A tryptophan flanked by a phenylalanine gives this site on very short patch repair endonuclease its character, forming an aromatic patch against which a small three-helix binder sits. Every structure and outcome here is computed by a prediction model, and no binding has been measured.

Target sequence: MDTISKARRSWNMSRIRSKNTRPELLVRSLLHLGGYRFRLHARDLPGHPDIVLPKWKTIVFVNGCFWHRHKGCVYAYTPKSNKVFWQKKFLANVQRDATKARALASLGWMVEIVWECEVTHPEKLRKRLVVIKSRAAKHVLSVR

Starting binder: SDEELEKKAEEYFKEYLEYNSKEGNGEEIFEEFKKMPLEDKINLGEKMHKISKKINKLYKEYFE

This is the structural model for those sequences.
Amino acid sequence: MDTISKARRSWNMSRIRSKNTRPELLVRSLLHLGGYRFRLHARDLPGHPDIVLPKWKTIVFVNGCFWHRHKGCVYAYTPKSNKVFWQKKFLANVQRDATKARALASLGWMVEIVWECEVTHPEKLRKRLVVIKSRAAKHVLSVR
Amino acid sequence: SDEELEKKAEEYFKEYLEYNSKEGNGEEIFEEFKKMPLEDKINLGEKMHKISKKINKLYKEYFE
């Protein structure tokens, strides 16, 4: 039982039960360190986005890879039982994400996605944030 | 034990749903997760744990 044996060894060795930092907290902390101001509690926007950059008219979602179905990602695990249930749920999630993005775009917002697996790799996250910053600057110029 | 790993996987998945399921249907999804074979639960729990551990470590390095 290769997979279970590896899981048992990993979990046994990591017996520390610490408070879990949300991926979005790390992302917005790095944005703040980089001089970006963001808005929390944007309950008036479709999708109630966690990270809103008002100066740049840009929204960043930090998506869980399993829940939001990150294509080609090892963390987008597909359950082996009750496949019809999970396929329907995942389809609904992806459709809901698309609906949220379209609604925000219709209000003039640029929508960026950062996947949780990208957050776990410092260099990938850095590069992703550089791209987001560049697109945000171009976006603001284009909506004038 | 297998029971401890299963409980740990269920706890991780429940927390994951609370964070990621913003429509309030997390109870239904959690009940379906609990019905999964042990191997599937452990496999998914391990993946979630790996992500959580990496992010906690990075946050500590940057901000603590």

The tryptophan is target Trp67. It and Phe66 meet the binder's first helix, while the third helix runs from target Tyr77, past Glu116 and Thr120, to a group of leucines around Leu26.

When binder Asn20 to Thr is modeled, the complex is greatly destabilized. Asn20, at the end of the first helix, rests on target Trp67 and hydrogen-bonds to it through its backbone. Threonine only grazes the ring, and binder Ser21 loses it too. A branch so near the backbone may distort this helix end.

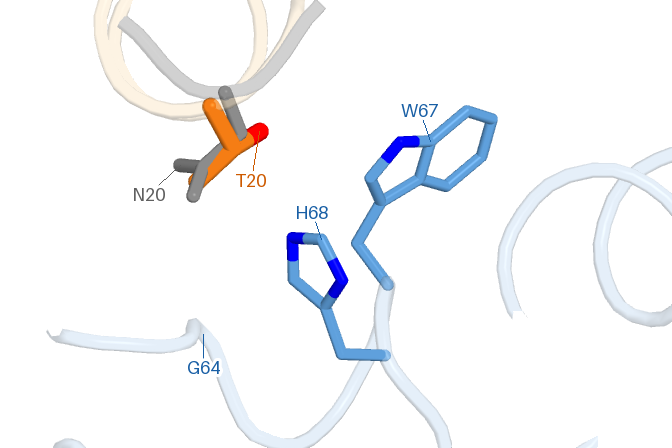
Binder Asn20 to Thr beside target Gly64, Trp67 and His68, with the old side chain gray, the new one orange and target residues blue. Only one of the repeated predictions is pictured each time, with dashes for its possible hydrogen bonds; the text counts only contacts that most of the models share.

With Lys8 to Glu, Asn56 to Lys and Phe63 to Gln, predicted affinity falls below the running best. Binder position 8 leaves target Trp11, position 56 loses its hydrogen bonds to target Asn20 and Thr21, and position 63 abandons the leucine patch. Any of these could be responsible.

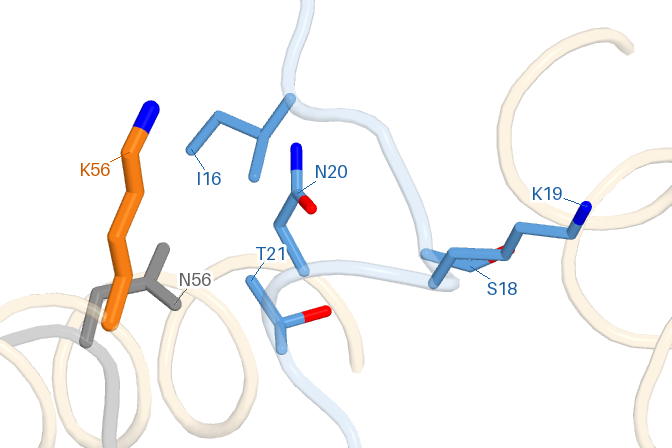
Binder Asn56 to Lys near target Ile16, Asn20 and Thr21.

The Ser52 to His variant is predicted to bind more strongly than the running best, and it is carried forward. Serine hydrogen-bonds to target Asn20, whereas histidine finds no lasting partner. The binder repositions: its Leu5 and Lys8 leave target Trp11, while its Asp40 settles against target Tyr77 and Pro79 and bonds to the Ser81 backbone. The benefit plausibly comes from this new seating.

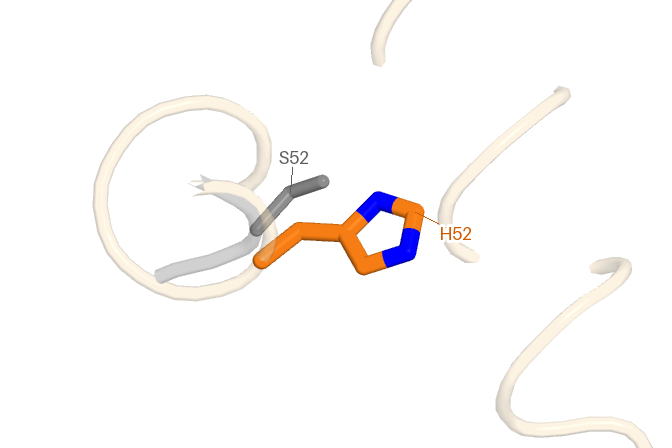
Binder Ser52 to His, with the old binder laid onto the new pose and no target residue close enough to draw.

Prediction places Leu44 to Phe below the running best. Leucine, in the third helix, fits against target Phe66 and Tyr77. Phenylalanine keeps Phe66 but holds Tyr77 through a backbone hydrogen bond, and the binder shifts, losing its Asp40 bond to that tyrosine. The ring may be too bulky here.

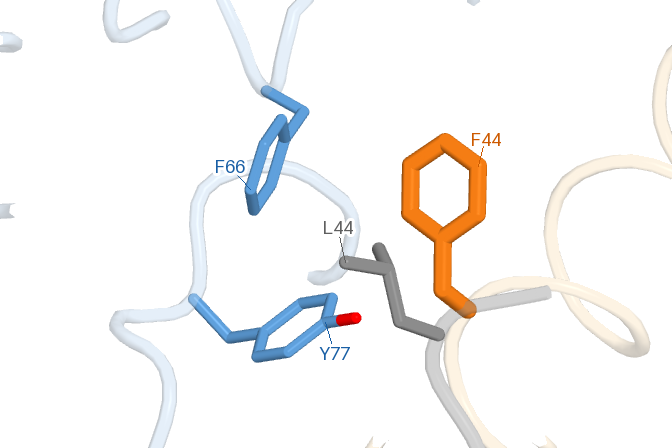
Binder Leu44 to Phe beside target Phe66 and Tyr77, with the old binder laid onto the new pose.

The computed binding call for Phe13 to Tyr, Met48 to Gln and Lys54 to Ala is a large loss. Binder Phe13 lies against target Phe66 and Trp86, and binder Met48 against target Phe66 and Tyr75. In the shifted pose their replacements hardly reach the target, while Ala54 still touches target Thr120. Added polarity at an aromatic surface is a likely cause, though no substitution is isolated.

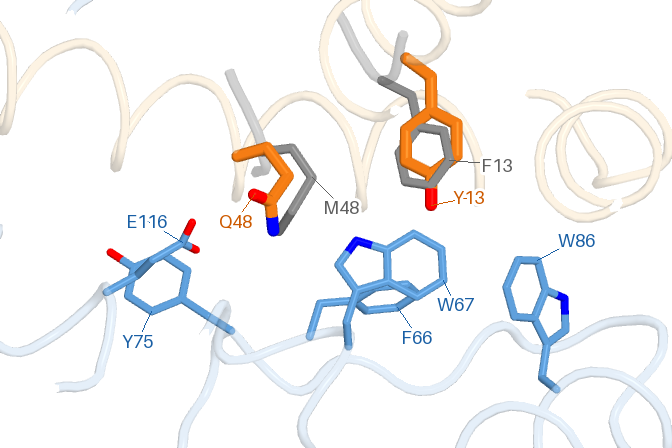
Binder Phe13 to Tyr and Met48 to Gln, overlaid in the new pose, near target Phe66, Trp67, Tyr75, Trp86 and Glu116.

When Met36 to Ile is modeled, the complex is strongly destabilized. From the loop before the binder's third helix, methionine spans target Pro79 and Trp86. Isoleucine reaches only the proline, the pose moves, and binder Asp40 loses target Pro79 and the Ser81 backbone. Methionine's long, flexible chain seems to suit this gap.

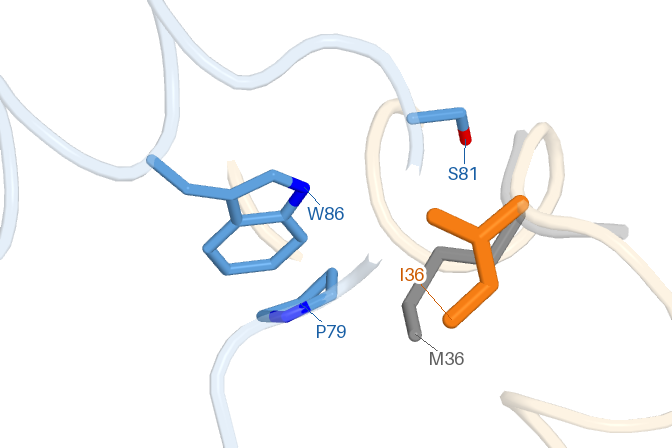
Binder Met36 to Ile, overlaid in the new pose, near target Pro79, Ser81 and Trp86.

With Gly26 to Lys, predicted affinity improves, and the substitution joins His52 in the running best. Neither residue at this second-helix position holds the target steadily. Nearby, binder Ser21 gains target Trp67 and binder Glu23 forms a salt bridge with target Lys89, although binder Phe13 leaves target Trp86. Replacing a flexible glycine may steady the helix and the preceding loop.

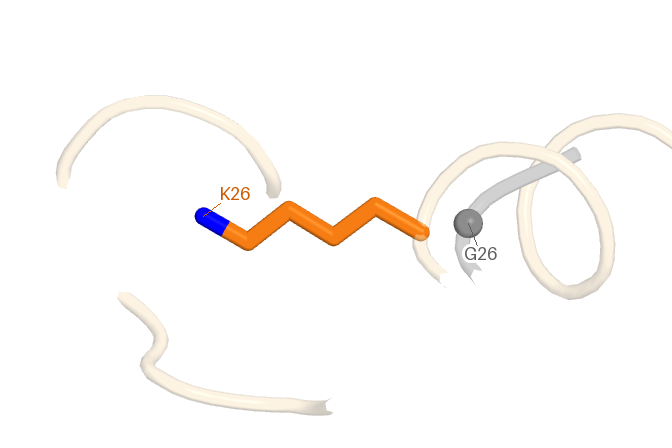
Binder Gly26 to Lys, with no target residue close enough to draw.

The Lys54 to Glu variant is expected to bind about as strongly as the running best. Both side chains lean on target Thr120, so charge appears to matter little here.

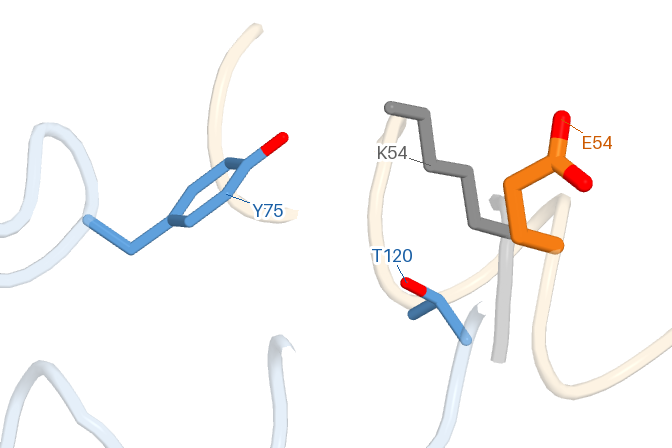
Binder Lys54 to Glu near target Tyr75 and Thr120.

Modeling places Lys47 to Leu roughly level with the running best. Lysine lies on target Tyr77 and leucine on target Tyr75, apparently an even exchange of rings.

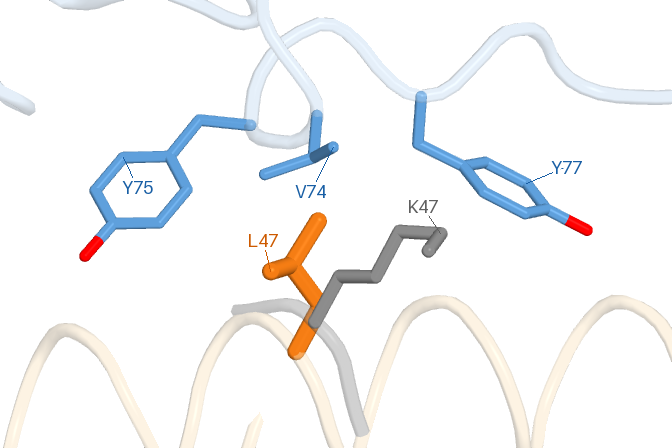
Binder Lys47 to Leu near target Val74, Tyr75 and Tyr77.

The predicted binding call for Ile51 to Leu is essentially no change. Leucine keeps target Tyr75 and Glu116 but gives up Cys117, a contact that therefore looks dispensable.

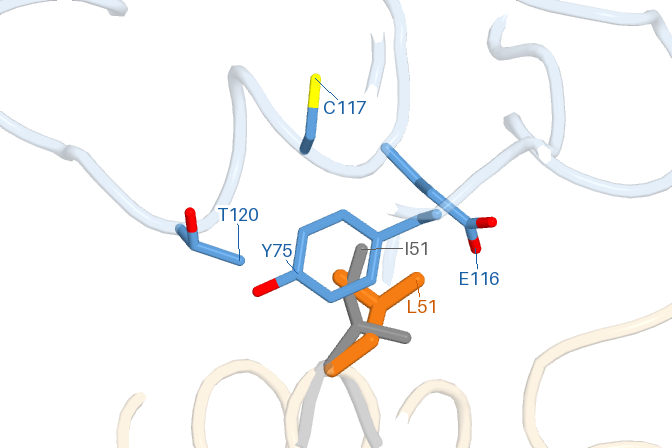
Binder Ile51 to Leu among target Tyr75, Glu116, Cys117 and Thr120.

When Ser21 to Glu, Met36 to Tyr and Lys54 to Ile are modeled together, the complex is greatly destabilized. All three positions keep their partners, and Glu21 and Tyr36 even add hydrogen bonds to target Trp67 and Trp86, respectively. Binder Glu23, however, loses target Trp67 and Lys89. A neighboring negative charge or a rigid ring at position 36 could be at fault, but the contacts do not settle it.

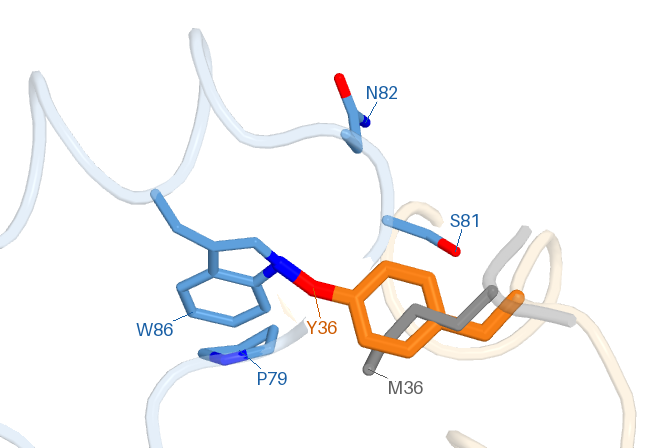
Binder Met36 to Tyr near target Pro79, Ser81, Asn82 and Trp86.

With Ile51 to Val, predicted affinity is about retained. Like leucine, valine touches target Tyr75 and Glu116 without Cys117, suggesting that several aliphatic shapes serve here.

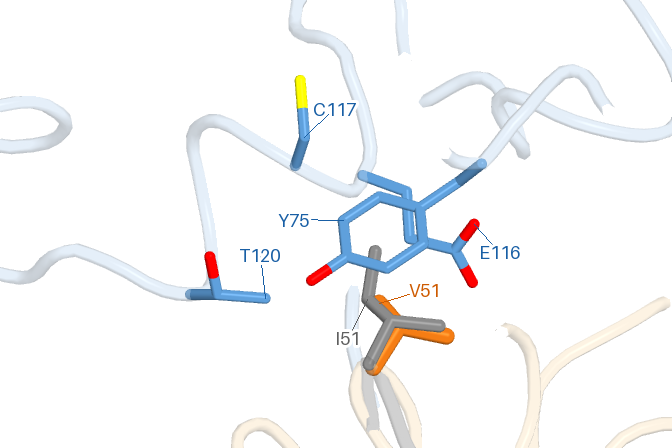
Binder Ile51 to Val among target Tyr75, Glu116, Cys117 and Thr120.

The variant with Ile51 to Lys, Tyr59 to Glu and Phe63 to Leu is predicted to bind far less strongly than the running best. Lys51 gains a salt bridge to target Glu116. Position 59 trades target Arg22 and Leu25 for a hydrogen bond to Thr21, and position 63 trades target Leu25 and Leu26 for Ser29. The new polar contacts probably cannot repay the lost hydrophobic cover, though partly burying a lysine may also cost something.

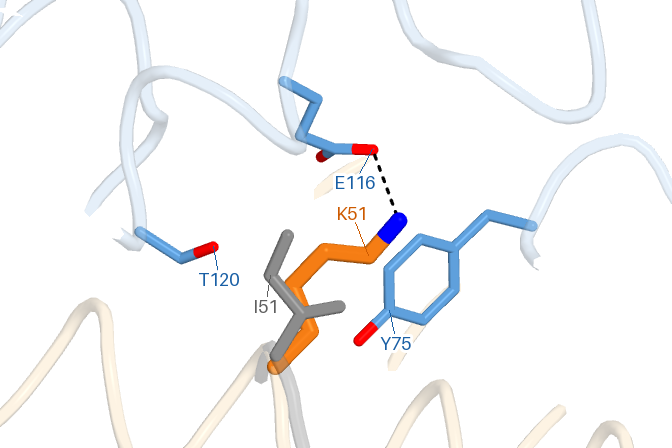
Binder Ile51 to Lys, overlaid in the new pose, near target Tyr75, Glu116 and Thr120.

Prediction places Glu18 to Ile, Asn20 to Leu and His52 to Ser above the running best, and all three are carried forward alongside Lys26. Ile18 reaches target Trp11, where glutamate had no stable partner. Position 20, which by now faces target Pro23, keeps that contact with a nonpolar side chain, and binder Tyr16 gains target Phe66. Neither histidine nor serine at 52 holds the target, so histidine is not needed in this setting. Better hydrophobic matching is a reasonable inference, but the credit cannot be divided.

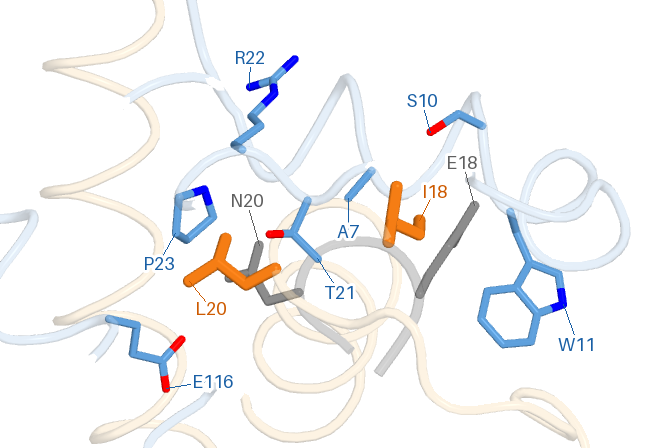
Binder Asn20 to Leu and Glu18 to Ile near target Trp11, Arg22, Pro23 and Glu116.

The computed binding call for Lys47 to Val is little or no change. Valine touches target Tyr75 as well as Tyr77, perhaps offsetting contacts the binder's first helix loses with target Phe66, Trp67 and Glu116.

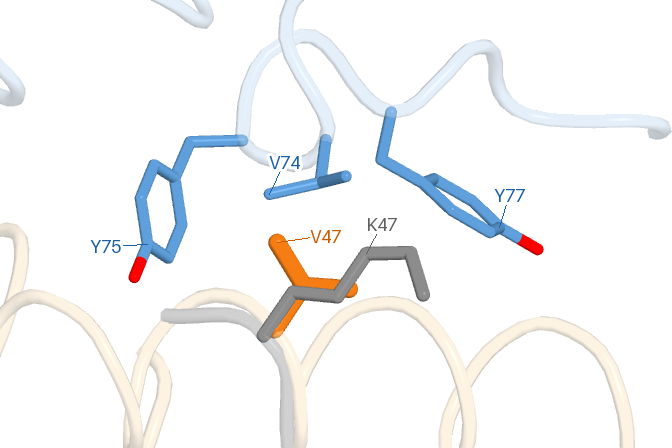
Binder Lys47 to Val near target Val74, Tyr75 and Tyr77.

When Leu58 to Asn is modeled, the complex is severely destabilized. Late in the third helix, leucine nestles among target Leu26, Thr120 and Pro122. Asparagine loses Thr120 and bonds to the target's Val119 backbone, while the binder moves and its Tyr16 and Leu17 come off target Trp67. This largely nonpolar hollow seems to need a hydrophobic anchor.

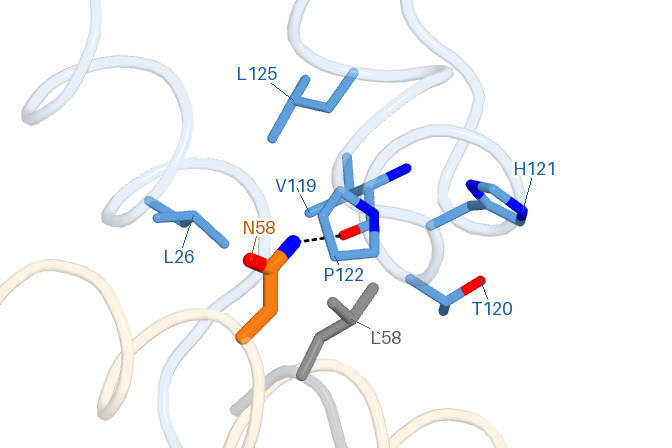
Binder Leu58 to Asn among target Leu26, Val119, Thr120 and Pro122.

With Glu11 to Lys, predicted affinity stays near that of the running best. Neither side chain engages the target consistently, which probably explains why reversing the charge does so little.

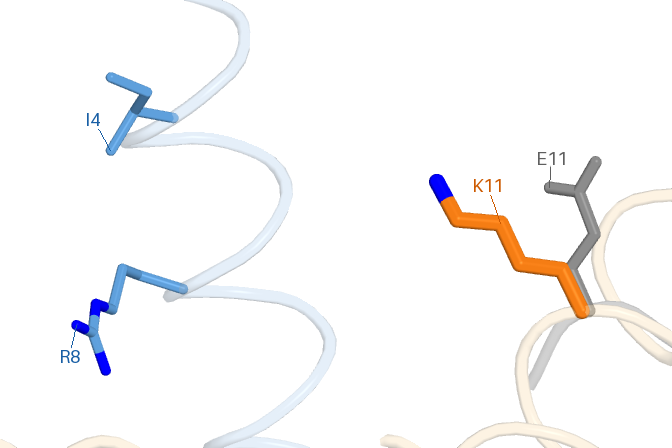
Binder Glu11 to Lys near target Ile4 and Arg8.

The variant with Tyr19 to Asn, Asn43 to Asp and Lys54 to Pro is expected to bind about as strongly as the running best. Asn19 keeps the backbone-to-backbone hydrogen bond with target Arg22 and bonds to it further, Asp43 adds a salt bridge to target Lys80, and Pro54 stays on target Thr120. Losses at target Trp67 and Lys89 may cancel those additions.

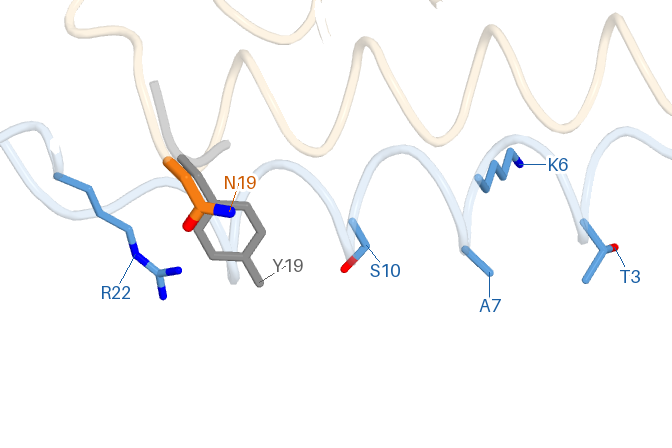
Binder Tyr19 to Asn near target Lys6, Ala7, Ser10 and Arg22.

Modeling places Glu11 to Lys, Asn43 to Glu and Lys47 to Ser about level with the running best. Glu43 adds a hydrogen bond to target Tyr77 and a salt bridge to Lys80, Ser47 merely brushes the target's tyrosines, and Lys11 remains unengaged. Contacts with target Phe66, Pro79 and Lys89 lapse, so gains and losses again seem to balance.

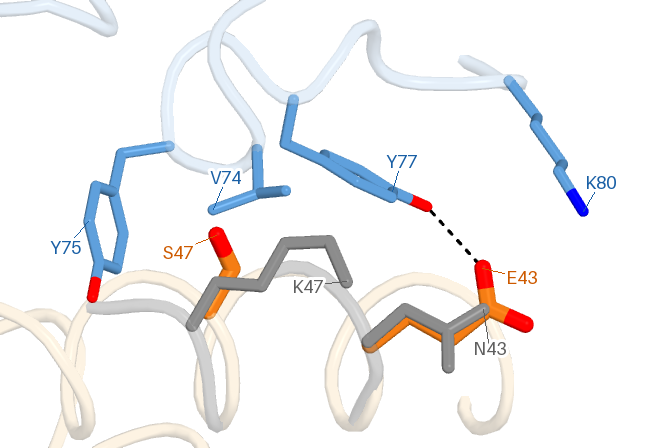
Binder Asn43 to Glu and Lys47 to Ser near target Val74, Tyr75, Tyr77 and Lys80.

The best design overall carries Glu18 to Ile, Asn20 to Leu and Gly26 to Lys, with position 52 back at serine. It is predicted to bind far better than the start, and its interface is modeled with confidence. In this complex, binder Lys26 also touches target Ser14.

Final binder: SDEELEKKAEEYFKEYLIYLSKEGNKEEIFEEFKKMPLEDKINLGEKMHKISKKINKLYKEYFE

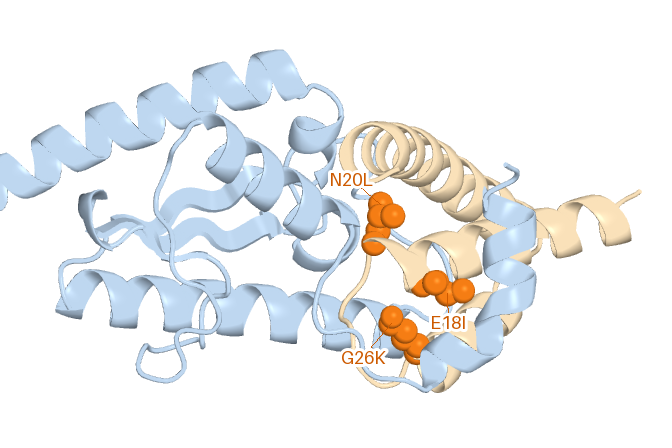
The whole final complex, with the target pale blue, the binder pale orange and side chains that differ from the start as orange spheres.

For this target, the predictions favor well-fitted hydrophobic side chains. Binder Phe13, Tyr16, Leu17, Leu44 and Met48 cover the target's Phe66 and Trp67 patch, and a flexible methionine at 36 spans target Pro79 and Trp86. Leucine at 58 and aromatic residues at 59 and 63 cover the region around target Leu25 and Leu26. Nonpolar residues at 18 and 20, tested together, suit target Trp11 and Pro23, and lysine is preferred to glycine at 26. Around these, binder Asp40 and Glu23 supply polar links to target Ser81 and Lys89, respectively.

Binder positions 11, 43, 47 and 54 tolerate varied side chains, and 51 accepts isoleucine, leucine or valine. The predictions disfavor threonine at 20 in the starting pose, isoleucine at 36 and phenylalanine at 44. Above all, they disfavor polar replacements for the hydrophobic anchors, even when these bring a new hydrogen bond or salt bridge.